# Side-chain swaps in a minibinder against a Dictyostelium lysozyme

The surface covered by this binder, on probable GH family 25 lysozyme 4 from Dictyostelium discoideum, consisted largely of loops. It included a serine-rich stretch, acidic side chains and a tryptophan, along with a helical patch offering isoleucine and proline for nonpolar packing.

Target sequence: FSGVDISQGSSVGDFQCMLNQGFEFAIIRGYMETGQVDPEVVNSIACAREAGVEYVDTYLFPCFNCGNPQDQGPALVNYLSGYNANYGMVWLDIESSDWSGDQSANVAFFEGLISGLQSVGAHIGVYTSASQWIPIMGGYTGGSEFPLWYANWDGVQSFDDFSAFGGWSTPAIKQYNDGGSNCGVGYDFNWYPN

Starting minibinder, 68 residues: QTITPEIRAEFDRLSDAFEAAGGNVNNYSEDSSPEVKDAYAPLFEFQRQVQKKLPDVYRALARELRRR

Folding the sequences together gives this model.
């Protein structure tokens, strides 16, 4: 199965174009590293469903410097519930420099994000890579109870490249490329086995 | 935002050292050698500093690493 992830507001026509490319699922940004729910997320989820995308998830890009890890998941989930948005998973996006150089503090922040999402009944996954997780979290394995969406931009729709890290022995989704642009918005390329 | 000559030079120096140690972000793992991990740490920290001020430059440089 092939799918997209998107950080821009998208229309029914954009998702119809993606379905015509053979994409079958979408993961739409729901929370921005600025500490705000993405104002486009409700409309983009609704447009994906109207176009006929069967599997629609959202992702949360944490605001580490906001200092409120337990609040960010509920802010997103309660916003989506207020609009009756129809989505499945919330993926925590663990990447970038916003995290501290103190791995113990980073782990505590991550556990706060998990606790917040659990408090509102979210179905949680983790987006990351070994080159991001290891510097951020060190040897921590507490994320491995959640499905892994990992990044490796080798252009290959397979898990054959996967090397275990963070306590994950099997991934759920591979982000295998970036730079999709032929459907009116930018998107990244994702895959998982049938 | 654009990559300055100073950022280009430091990024190239750190990424070349990482590659010379046998590193690549696409196969980085818990099993990477101490030499690879030691070369990666300053590259990751440099990218952290770039992202704080120049997020577009960070994204471009991160993309370069993933494409290597």
């Amino acid at each position: 199965f092939s799918g997209v992830d998107i950080s821009q507001g998208s229309s029914v026509g954009d998702f119809q174009c993606m379905l015509n490319q053979g994409f079958e699922f979408a993961i739409i940004r729901g929370y921005m590293e600025t500490g705000q729910v993405d104002p486009e997320v409700v409309n983009s989820i609704a447009c994906a469903r109207e176009a006929g995308v069967e599997y629609v998830d959202t992702y949360l890009f944490p605001c580490f410097n906001c200092g409120n890890p337990q609040d960010q998941g509920p802010a997103l989930v309660n916003y989506l519930s207020g609009y009756n948005a129809n989505y499945g998973m919330v993926w925590l996006d663990i990447e970038s420099s916003d995290w501290s150089g103190d791995q113990s503090a980073n782990v505590a922040f991550f556990e706060g994000l998990i606790s917040g999402l659990q408090s509102v009944g979210a179905h949680i996954g983790v987006y990351t890579s070994a080159s991001q997780w290891i510097p951020i979290m060190g040897g921590y394995t507490g994320g491995s109870e959640f499905p892994l969406w990992y990044a490796n931009w080798d252009g290959v729709q397979s898990f054959d490249d996967f090397s275990a890290f963070g306590g994950w022995s099997t991934p759920a989704i591979k982000q295998y490329n970036d730079g999709g642009s032929n459907c009116g918005v930018g998107y990244d390329f994702n895959w998982y086995p049938n | 935002q654009t990559i300055t000559p100073e950022i280009r030079a430091e990024f190239d120096r750190l990424s070349d050292a990482f590659e010379a140690a046998g590193g690549n972000v696409n196969n980085y793992s818990e099993d990477s050698s101490p030499e690879v991990k030691d070369a990666y740490a300053p590259l990751f920290e440099f990218q952290r500093q770039v992202q704080k001020k120049l997020p577009d430059v960070y994204r471009a440089l991160a993309r370069e690493l993933r494409r290597r």

All structures, and all verdicts on whether a swap helped, hurt or left binding alone, were computed rather than measured.

In the starting model, binder loop residues Val25, Tyr28 and Glu30 joined Tyr40 and Phe44 of helix 2 on the target's helical patch, around Ser131, Ile134 and Pro135. Farther along helix 2, Arg48 and Gln51 met target Ser97. From helix 3, Arg66 lay against target Trp153, while Arg63 and Arg67 paired with target Asp178. Each candidate was made from and compared with the current lead, initially this starting design.

## Candidate 1: Glu30Val

Glu30Val was predicted to diminish binding. The binder's loop glutamate had rested against target Ile134 and Phe165 and hydrogen-bonded to the Gly166 backbone. Valine, shorter and nonpolar, kept only Ile134. Elsewhere, binder Phe44 and Tyr58 gained contacts and Gln51 lost its hydrogen bond, but the missing reach at position 30 was the simplest explanation.

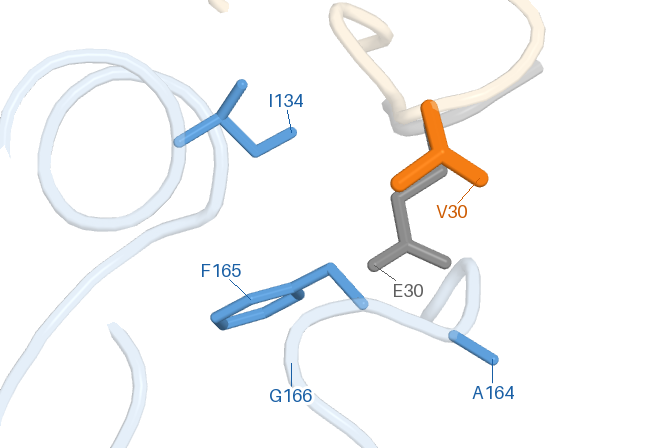
Glu30Val near target Ile134, Phe165 and Gly166, with the old side chain gray, the new one orange and target residues blue. Only one of the repeated predictions is pictured each time, with dashes for its possible hydrogen bonds; the discussion ignores those that don't recur across predictions.

## Candidate 2: Gln47Ser + Arg48Leu + Gln51Asn

The calculation disfavored Gln47Ser + Arg48Leu + Gln51Asn, all in helix 2. Position 47 still only grazed target Ser97, Leu48 lay against it as arginine had, and Asn51 hydrogen-bonded to both Ser96 and Ser97. Binder Arg63 even added a salt bridge to target Asp188, so the contacts did not explain the decline.

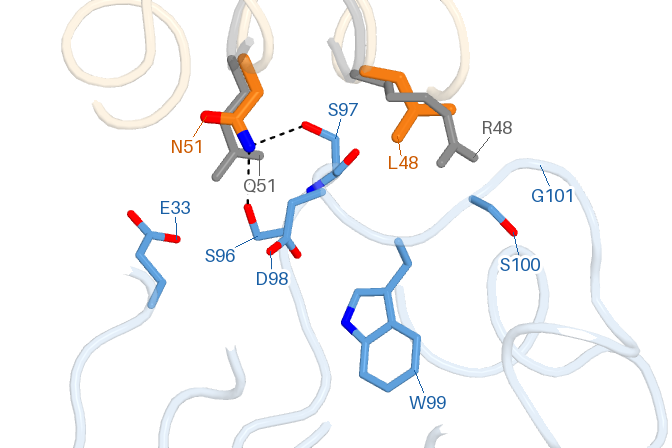
Gln51Asn and Arg48Leu beside target Glu33 and the loop from Ser96 to Gly101.

## Candidate 3: Tyr28Lys + Gln47Tyr

Tyr28Lys + Gln47Tyr ranked far lower than the current lead. The binder could no longer be placed reliably on the target. Its loop Tyr28 had covered target Ser131 and Ile134, and a flexible, charged lysine may have been a poor substitute for that ring. The added bulk at position 47 could also have contributed.

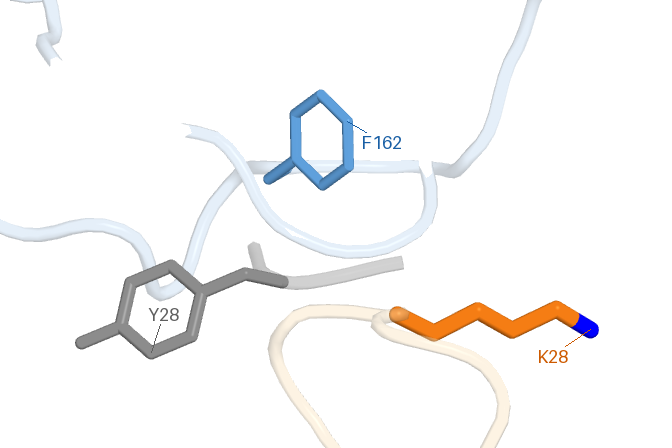
Tyr28Lys with target Phe162, the old binder superimposed on the new pose.

## Candidate 4: Gln47His

On its own, Gln47His was expected to reduce affinity. Both side chains merely brushed target Ser97 from helix 2, while binder Tyr28 gained contact with target Ala130 and binder Ser29 hydrogen-bonded to target Ser163. Nothing in these contacts accounted for the result.

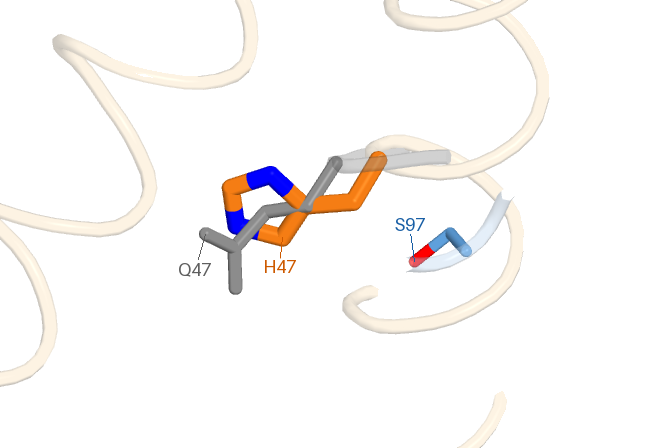
Gln47His next to target Ser97.

## Candidate 5: Arg48Phe

Arg48Phe was computed to be unfavorable. Arginine had leaned on target Ser97, but the phenylalanine variant gave no trustworthy arrangement to inspect. A rigid, hydrophobic ring may have fitted poorly beside this polar loop.

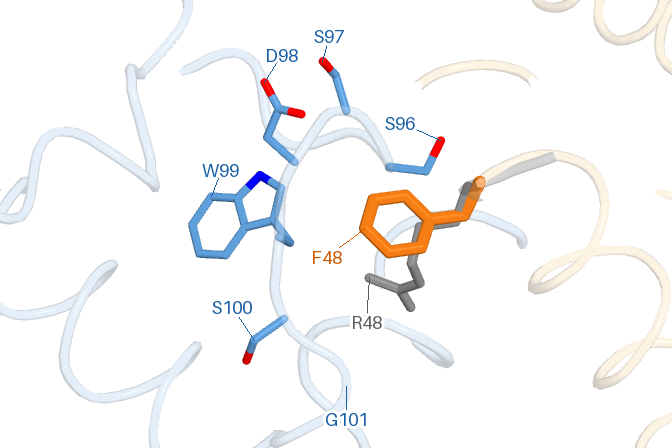
Arg48Phe and the target loop from Ser96 to Gly101.

## Candidate 6: Arg48Thr

With Arg48Thr, the design ranked lower. Threonine preserved the contact with target Ser97, and binder Phe44 gained packing. However, binder Val25 left target Ser131, binder Gln51 stopped packing against Ser97, and binder Arg67 lost its salt bridge to target Asp178. These scattered changes suggested a shift in how the whole binder sat.

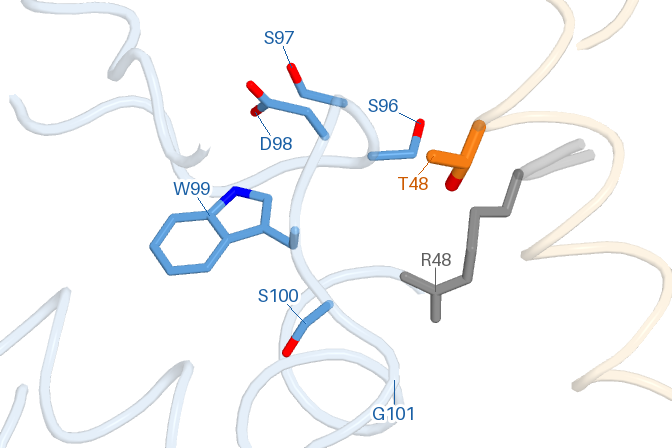
Arg48Thr alongside target Ser96, Ser97 and Ser100.

## Candidate 7: Ser15Leu + Tyr28Phe + Pro42Ala

Ser15Leu + Tyr28Phe + Pro42Ala left predicted binding about the same and was not kept. Positions 15 and 42, in helices 1 and 2, had no lasting target contact before or after. Phe28 retained target Ser131 and Ile134 and added Ala130, suggesting that the ring mattered more than its hydroxyl. Elsewhere, extra packing by binder Phe44 came with the loss of the Val25 contact and the Arg63 salt bridge.

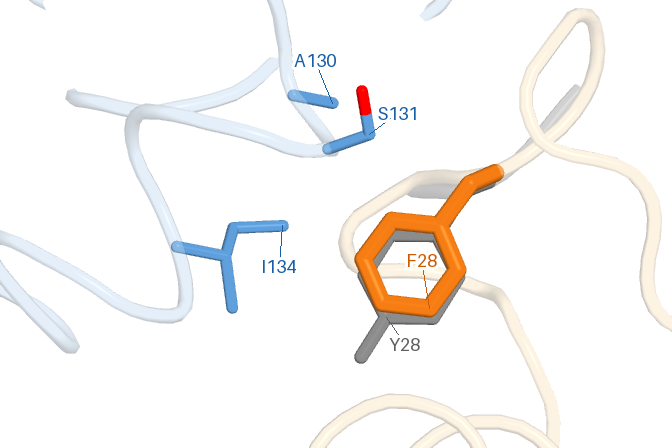
Tyr28Phe with target Ala130, Ser131 and Ile134.

## Candidate 8: Asn26Gln + Arg48Leu

Weaker binding was predicted for Asn26Gln + Arg48Leu. In the binder loop, the longer glutamine turned a glancing approach into packing against target Asn152 and a hydrogen bond to the Trp153 backbone. Leu48 touched target Ser96 instead of Ser97, and binder Gln51 and Tyr58 bonded to the Ser96 backbone. These apparent gains left the drop unexplained, and neither swap could be singled out.

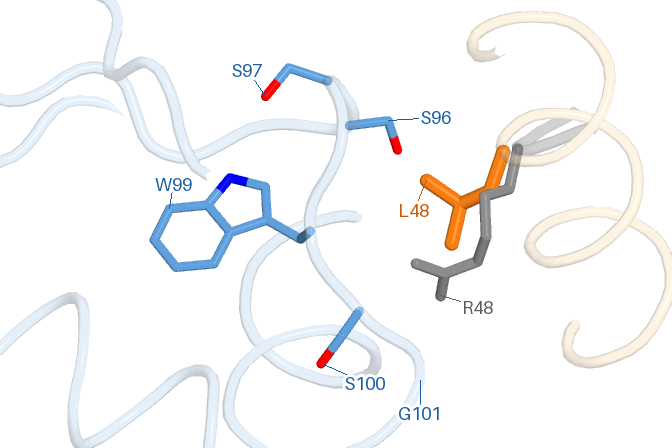
Arg48Leu near target Ser96, Ser97 and Trp99.

## Candidate 9: Phe44Ser + Arg66Trp + Arg67Leu

Phe44Ser + Arg66Trp + Arg67Leu was strongly disfavored by the calculation, which found no dependable binding mode. Serine removed the helix 2 ring that had covered target Pro135. In helix 3, tryptophan replaced the arginine lying on target Trp153, and leucine could reproduce neither Arg67's hydrogen bond to target Asn177 nor its salt bridge to Asp178. Any of these changes could have been responsible.

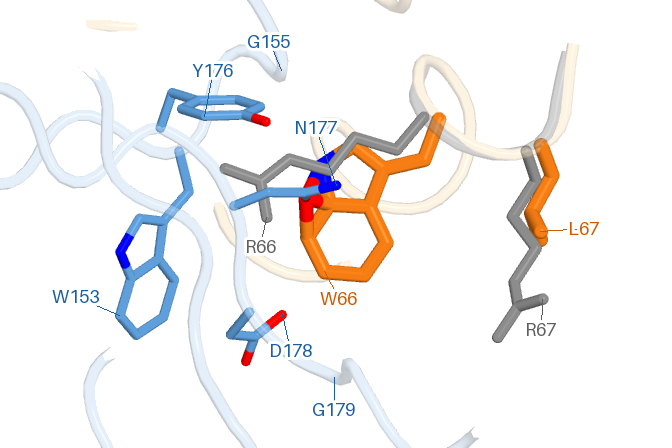
Arg66Trp and Arg67Leu near target Trp153, Asn177 and Asp178, with the old binder overlaid on the new pose.

## Candidate 10: Ser29Gly

Ser29Gly was computed to be roughly neutral, so the current lead stayed. The loop serine had only skimmed target Ala130, Ile134 and Ser163, and glycine still skimmed the first two. Binder Asn26 gained contact with target Asn152. The serine side chain apparently contributed little.

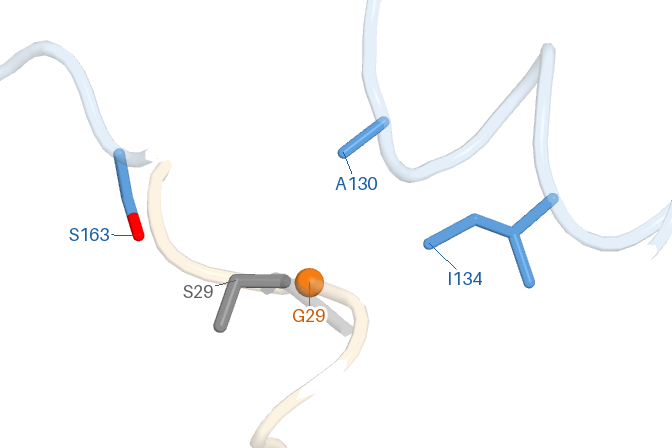
Ser29Gly beside target Ala130, Ile134 and Ser163.

## Candidate 11: Glu30Lys

The charge reversal Glu30Lys was expected to reduce affinity. Lysine hardly reached target Ile134 and Ala164, giving up the Phe165 packing and Gly166 hydrogen bond, and binder Tyr28 also slipped off Ile134. A carboxylate can accept a hydrogen bond from a backbone NH, whereas lysine and valine side chains cannot, which plausibly explained both results here.

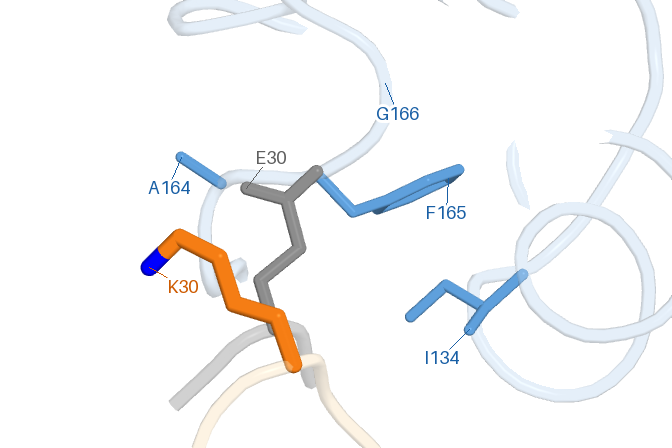
Glu30Lys with target Ile134, Ala164, Phe165 and Gly166.

## Candidate 12: Arg48Tyr

Arg48Tyr ranked below the current lead. As with phenylalanine, the complex was too uncertain to show what replaced arginine's contact with target Ser97. Adding a hydroxyl did not appear to make a ring suitable here.

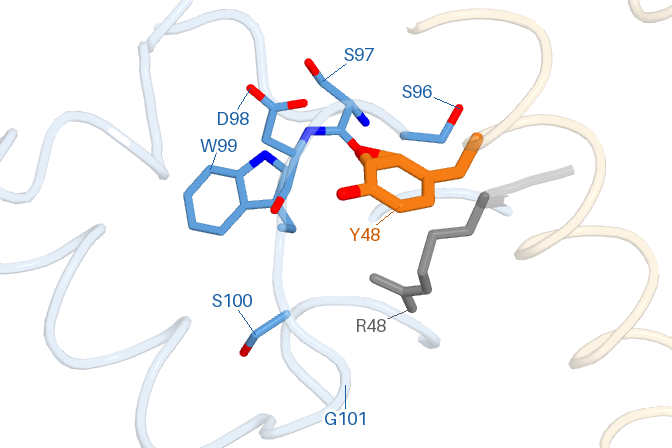
Arg48Tyr by the target loop spanning Ser96 to Gly101.

## Candidate 13: Gln51Tyr

Gln51Tyr was predicted to boost binding slightly, and this candidate became the current lead. Tyrosine stayed against target Ser97 but exchanged glutamine's hydrogen bond to that residue's backbone for one to target Glu33. The long ring probably carried its hydroxyl within reach of the carboxylate, a good acceptor. Trading one bond for another was consistent with a small gain.

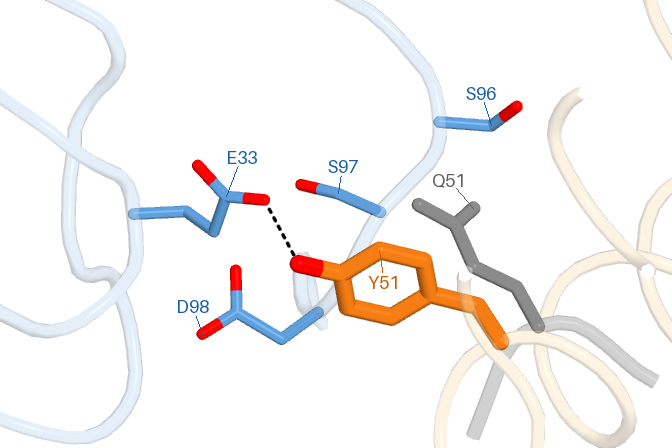
Gln51Tyr among target Glu33, Ser96, Ser97 and Asp98.

## Candidate 14: Ala20Asp + Ser29Gly + Tyr58Gln

Ala20Asp + Ser29Gly + Tyr58Gln was expected to enhance affinity greatly, and all three swaps joined Tyr51 in the current lead. In helix 3, Tyr58 had packed against and hydrogen-bonded to target Ser96, while the slimmer glutamine did both with Ser97. Position 20 in helix 1 made no persistent target contact, and Gly29 remained at the fringe.

A flexible amide may have suited the serine loop better, especially since Ser29Gly had been neutral earlier. Still, Tyr58Gln was never tested alone, and so modest a change in contacts did not fully explain so large a gain.

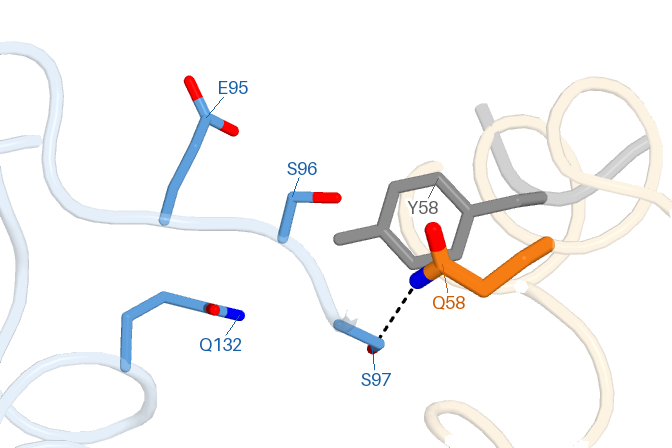
Tyr58Gln near target Glu95, Ser96, Ser97 and Gln132.

## Candidate 15: Arg48Leu + Tyr51Leu

Arg48Leu + Tyr51Leu was computed to be highly unfavorable. In the current lead, Arg48 rested on target Ser97 and Ser100, whereas Leu48 only brushed that loop. Leu51 kept target Ser97 and Asp98 but lost both the packing and the hydrogen bond with Glu33. Two nonpolar side chains probably matched this polar, acidic surface badly, though their shares could not be separated.

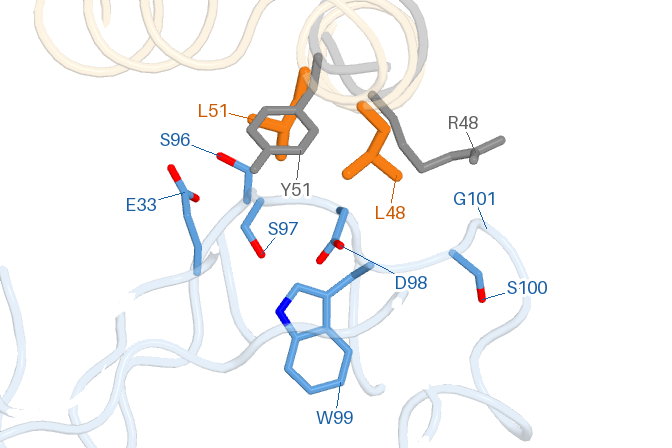
Tyr51Leu and Arg48Leu with target Glu33, Ser97, Asp98 and Ser100.

## Candidate 16: Arg48Tyr

Applied to the updated lead, Arg48Tyr was predicted to diminish binding sharply. Tyr48 made a backbone hydrogen bond to target Ser97 and lay against Ser97 and Asp98, abandoning Ser100. Binder Phe44 also reached Ser97, while binder Tyr51 lost its hold there. The new ring may have competed with Tyr51, although rings at position 48 had been disfavored before that tyrosine was present.

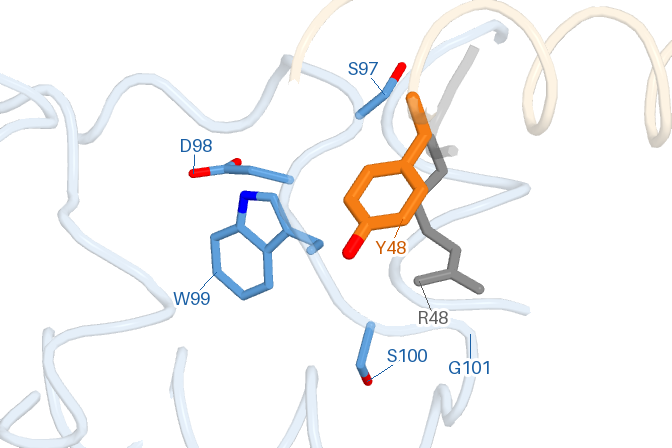
Arg48Tyr beside target Ser97, Asp98 and Ser100.

## Candidate 17: Asn27Gln + Gln47Met

Asn27Gln + Gln47Met ranked slightly higher, and both swaps were carried into the current lead. Loop position 27 had no consistent target contact in either form, and methionine gave up Gln47's faint touch on target Ser97. The contacts offered no explanation, leaving an indirect effect on the binder's own conformation as one possibility.

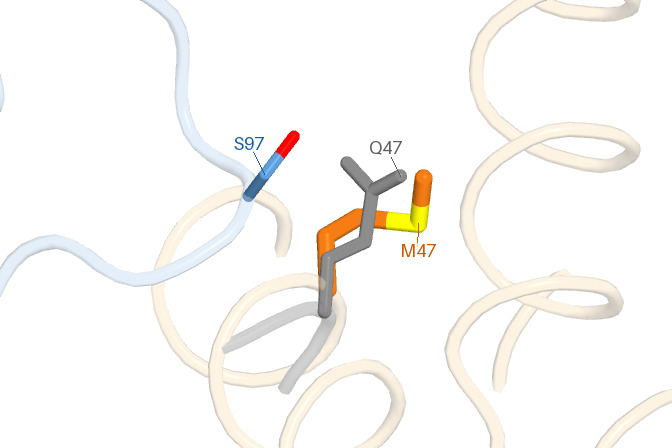
Gln47Met shown with target Ser97.

## Candidate 18: Glu30Tyr + Asp31Gly + Tyr40Asn

The calculation heavily disfavored Glu30Tyr + Asp31Gly + Tyr40Asn and could not settle on a placement for the binder. Glu30 had hydrogen-bonded to the backbone of target Gly166, and Tyr40 to that of target Ser131 while also covering Pro135. Asp31 had only grazed target Ser163. Replacing both backbone-binding residues probably undermined this end of the interface, and glycine may also have loosened the binder loop.

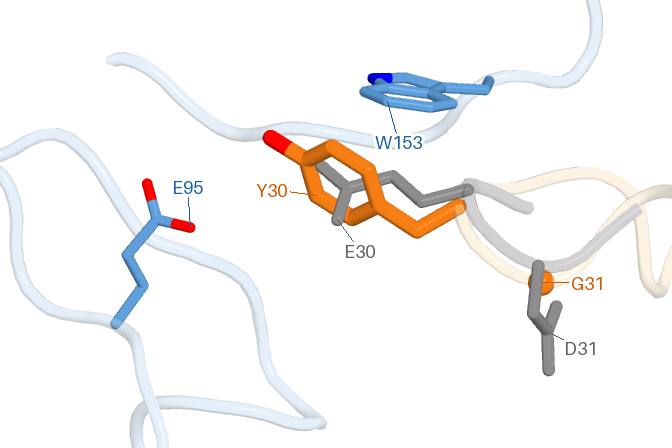
Glu30Tyr and Asp31Gly with target Glu95 and Trp153, the old binder aligned onto the new pose.

## Candidate 19: Arg48Ser

Arg48Ser made little difference to predicted affinity and was not adopted. Arginine had rested on target Ser100, while serine scarcely met Ser96 and Ser97. Binder Val25, Gln58 and Arg59 also lost their respective interactions with target Ser131, Ser96 and Glu33, so the contacts did not explain the tolerance. In this background, at least, position 48 seemed not to require a positive charge.

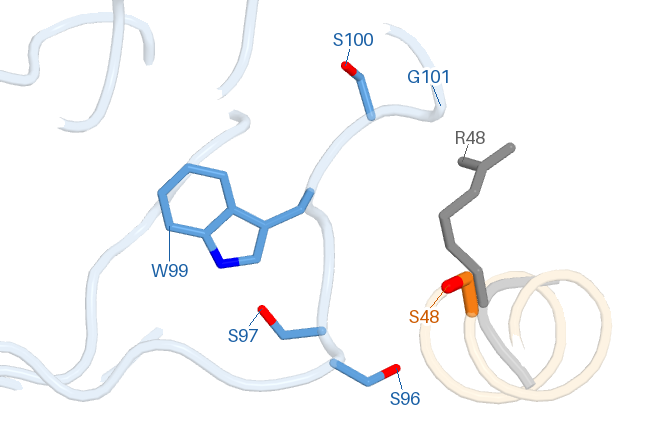
Arg48Ser near target Ser96, Ser97 and Ser100.

## The resulting design and what the target wanted

Candidate 17 was the best overall and ranked far higher than the start. It carried Ala20Asp + Asn27Gln + Ser29Gly + Gln47Met + Gln51Tyr + Tyr58Gln, and its interface was predicted with confidence.

Final sequence: QTITPEIRAEFDRLSDAFEDAGGNVNQYGEDSSPEVKDAYAPLFEFMRQVYKKLPDVQRALARELRRR

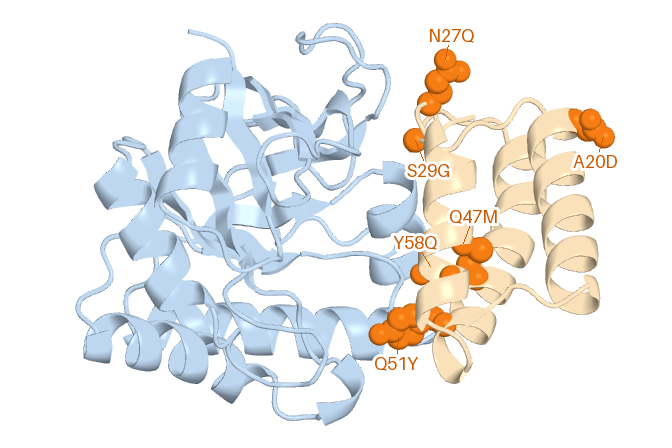
The final complex, with the target pale blue, the binder pale orange and side chains that differ from the start as orange spheres.

On the target's helical patch, the predictions favored keeping aromatic rings at binder positions 28, 40 and 44, against Ser131, Ile134, Pro135 and Ile136, although that evidence came from combined swaps. Single swaps supported binder Glu30, whose hydrogen bond to the target Gly166 backbone neither valine nor lysine replaced.

Along the target's serine loop, the favored designs offered hydrogen-bonding side chains: binder Tyr51 reaching target Glu33, and binder Gln58, which bonded to target Ser96 in the final model. In helix 3, binder Arg59 paired with target Glu33, Arg66 with Glu95, and Arg63 and Arg67 with Asp178, while Arg63 and Arg66 also lay against target Trp153. These arginines suited the acidic surface, though none was tested alone.

At binder position 48, the predictions favored arginine and tolerated serine in the final background. They argued against aromatic rings or threonine there, and every combination containing Leu48 ranked lower. They also gave no reason to chase extra contacts for their own sake, since several candidates added contacts and still lost predicted affinity.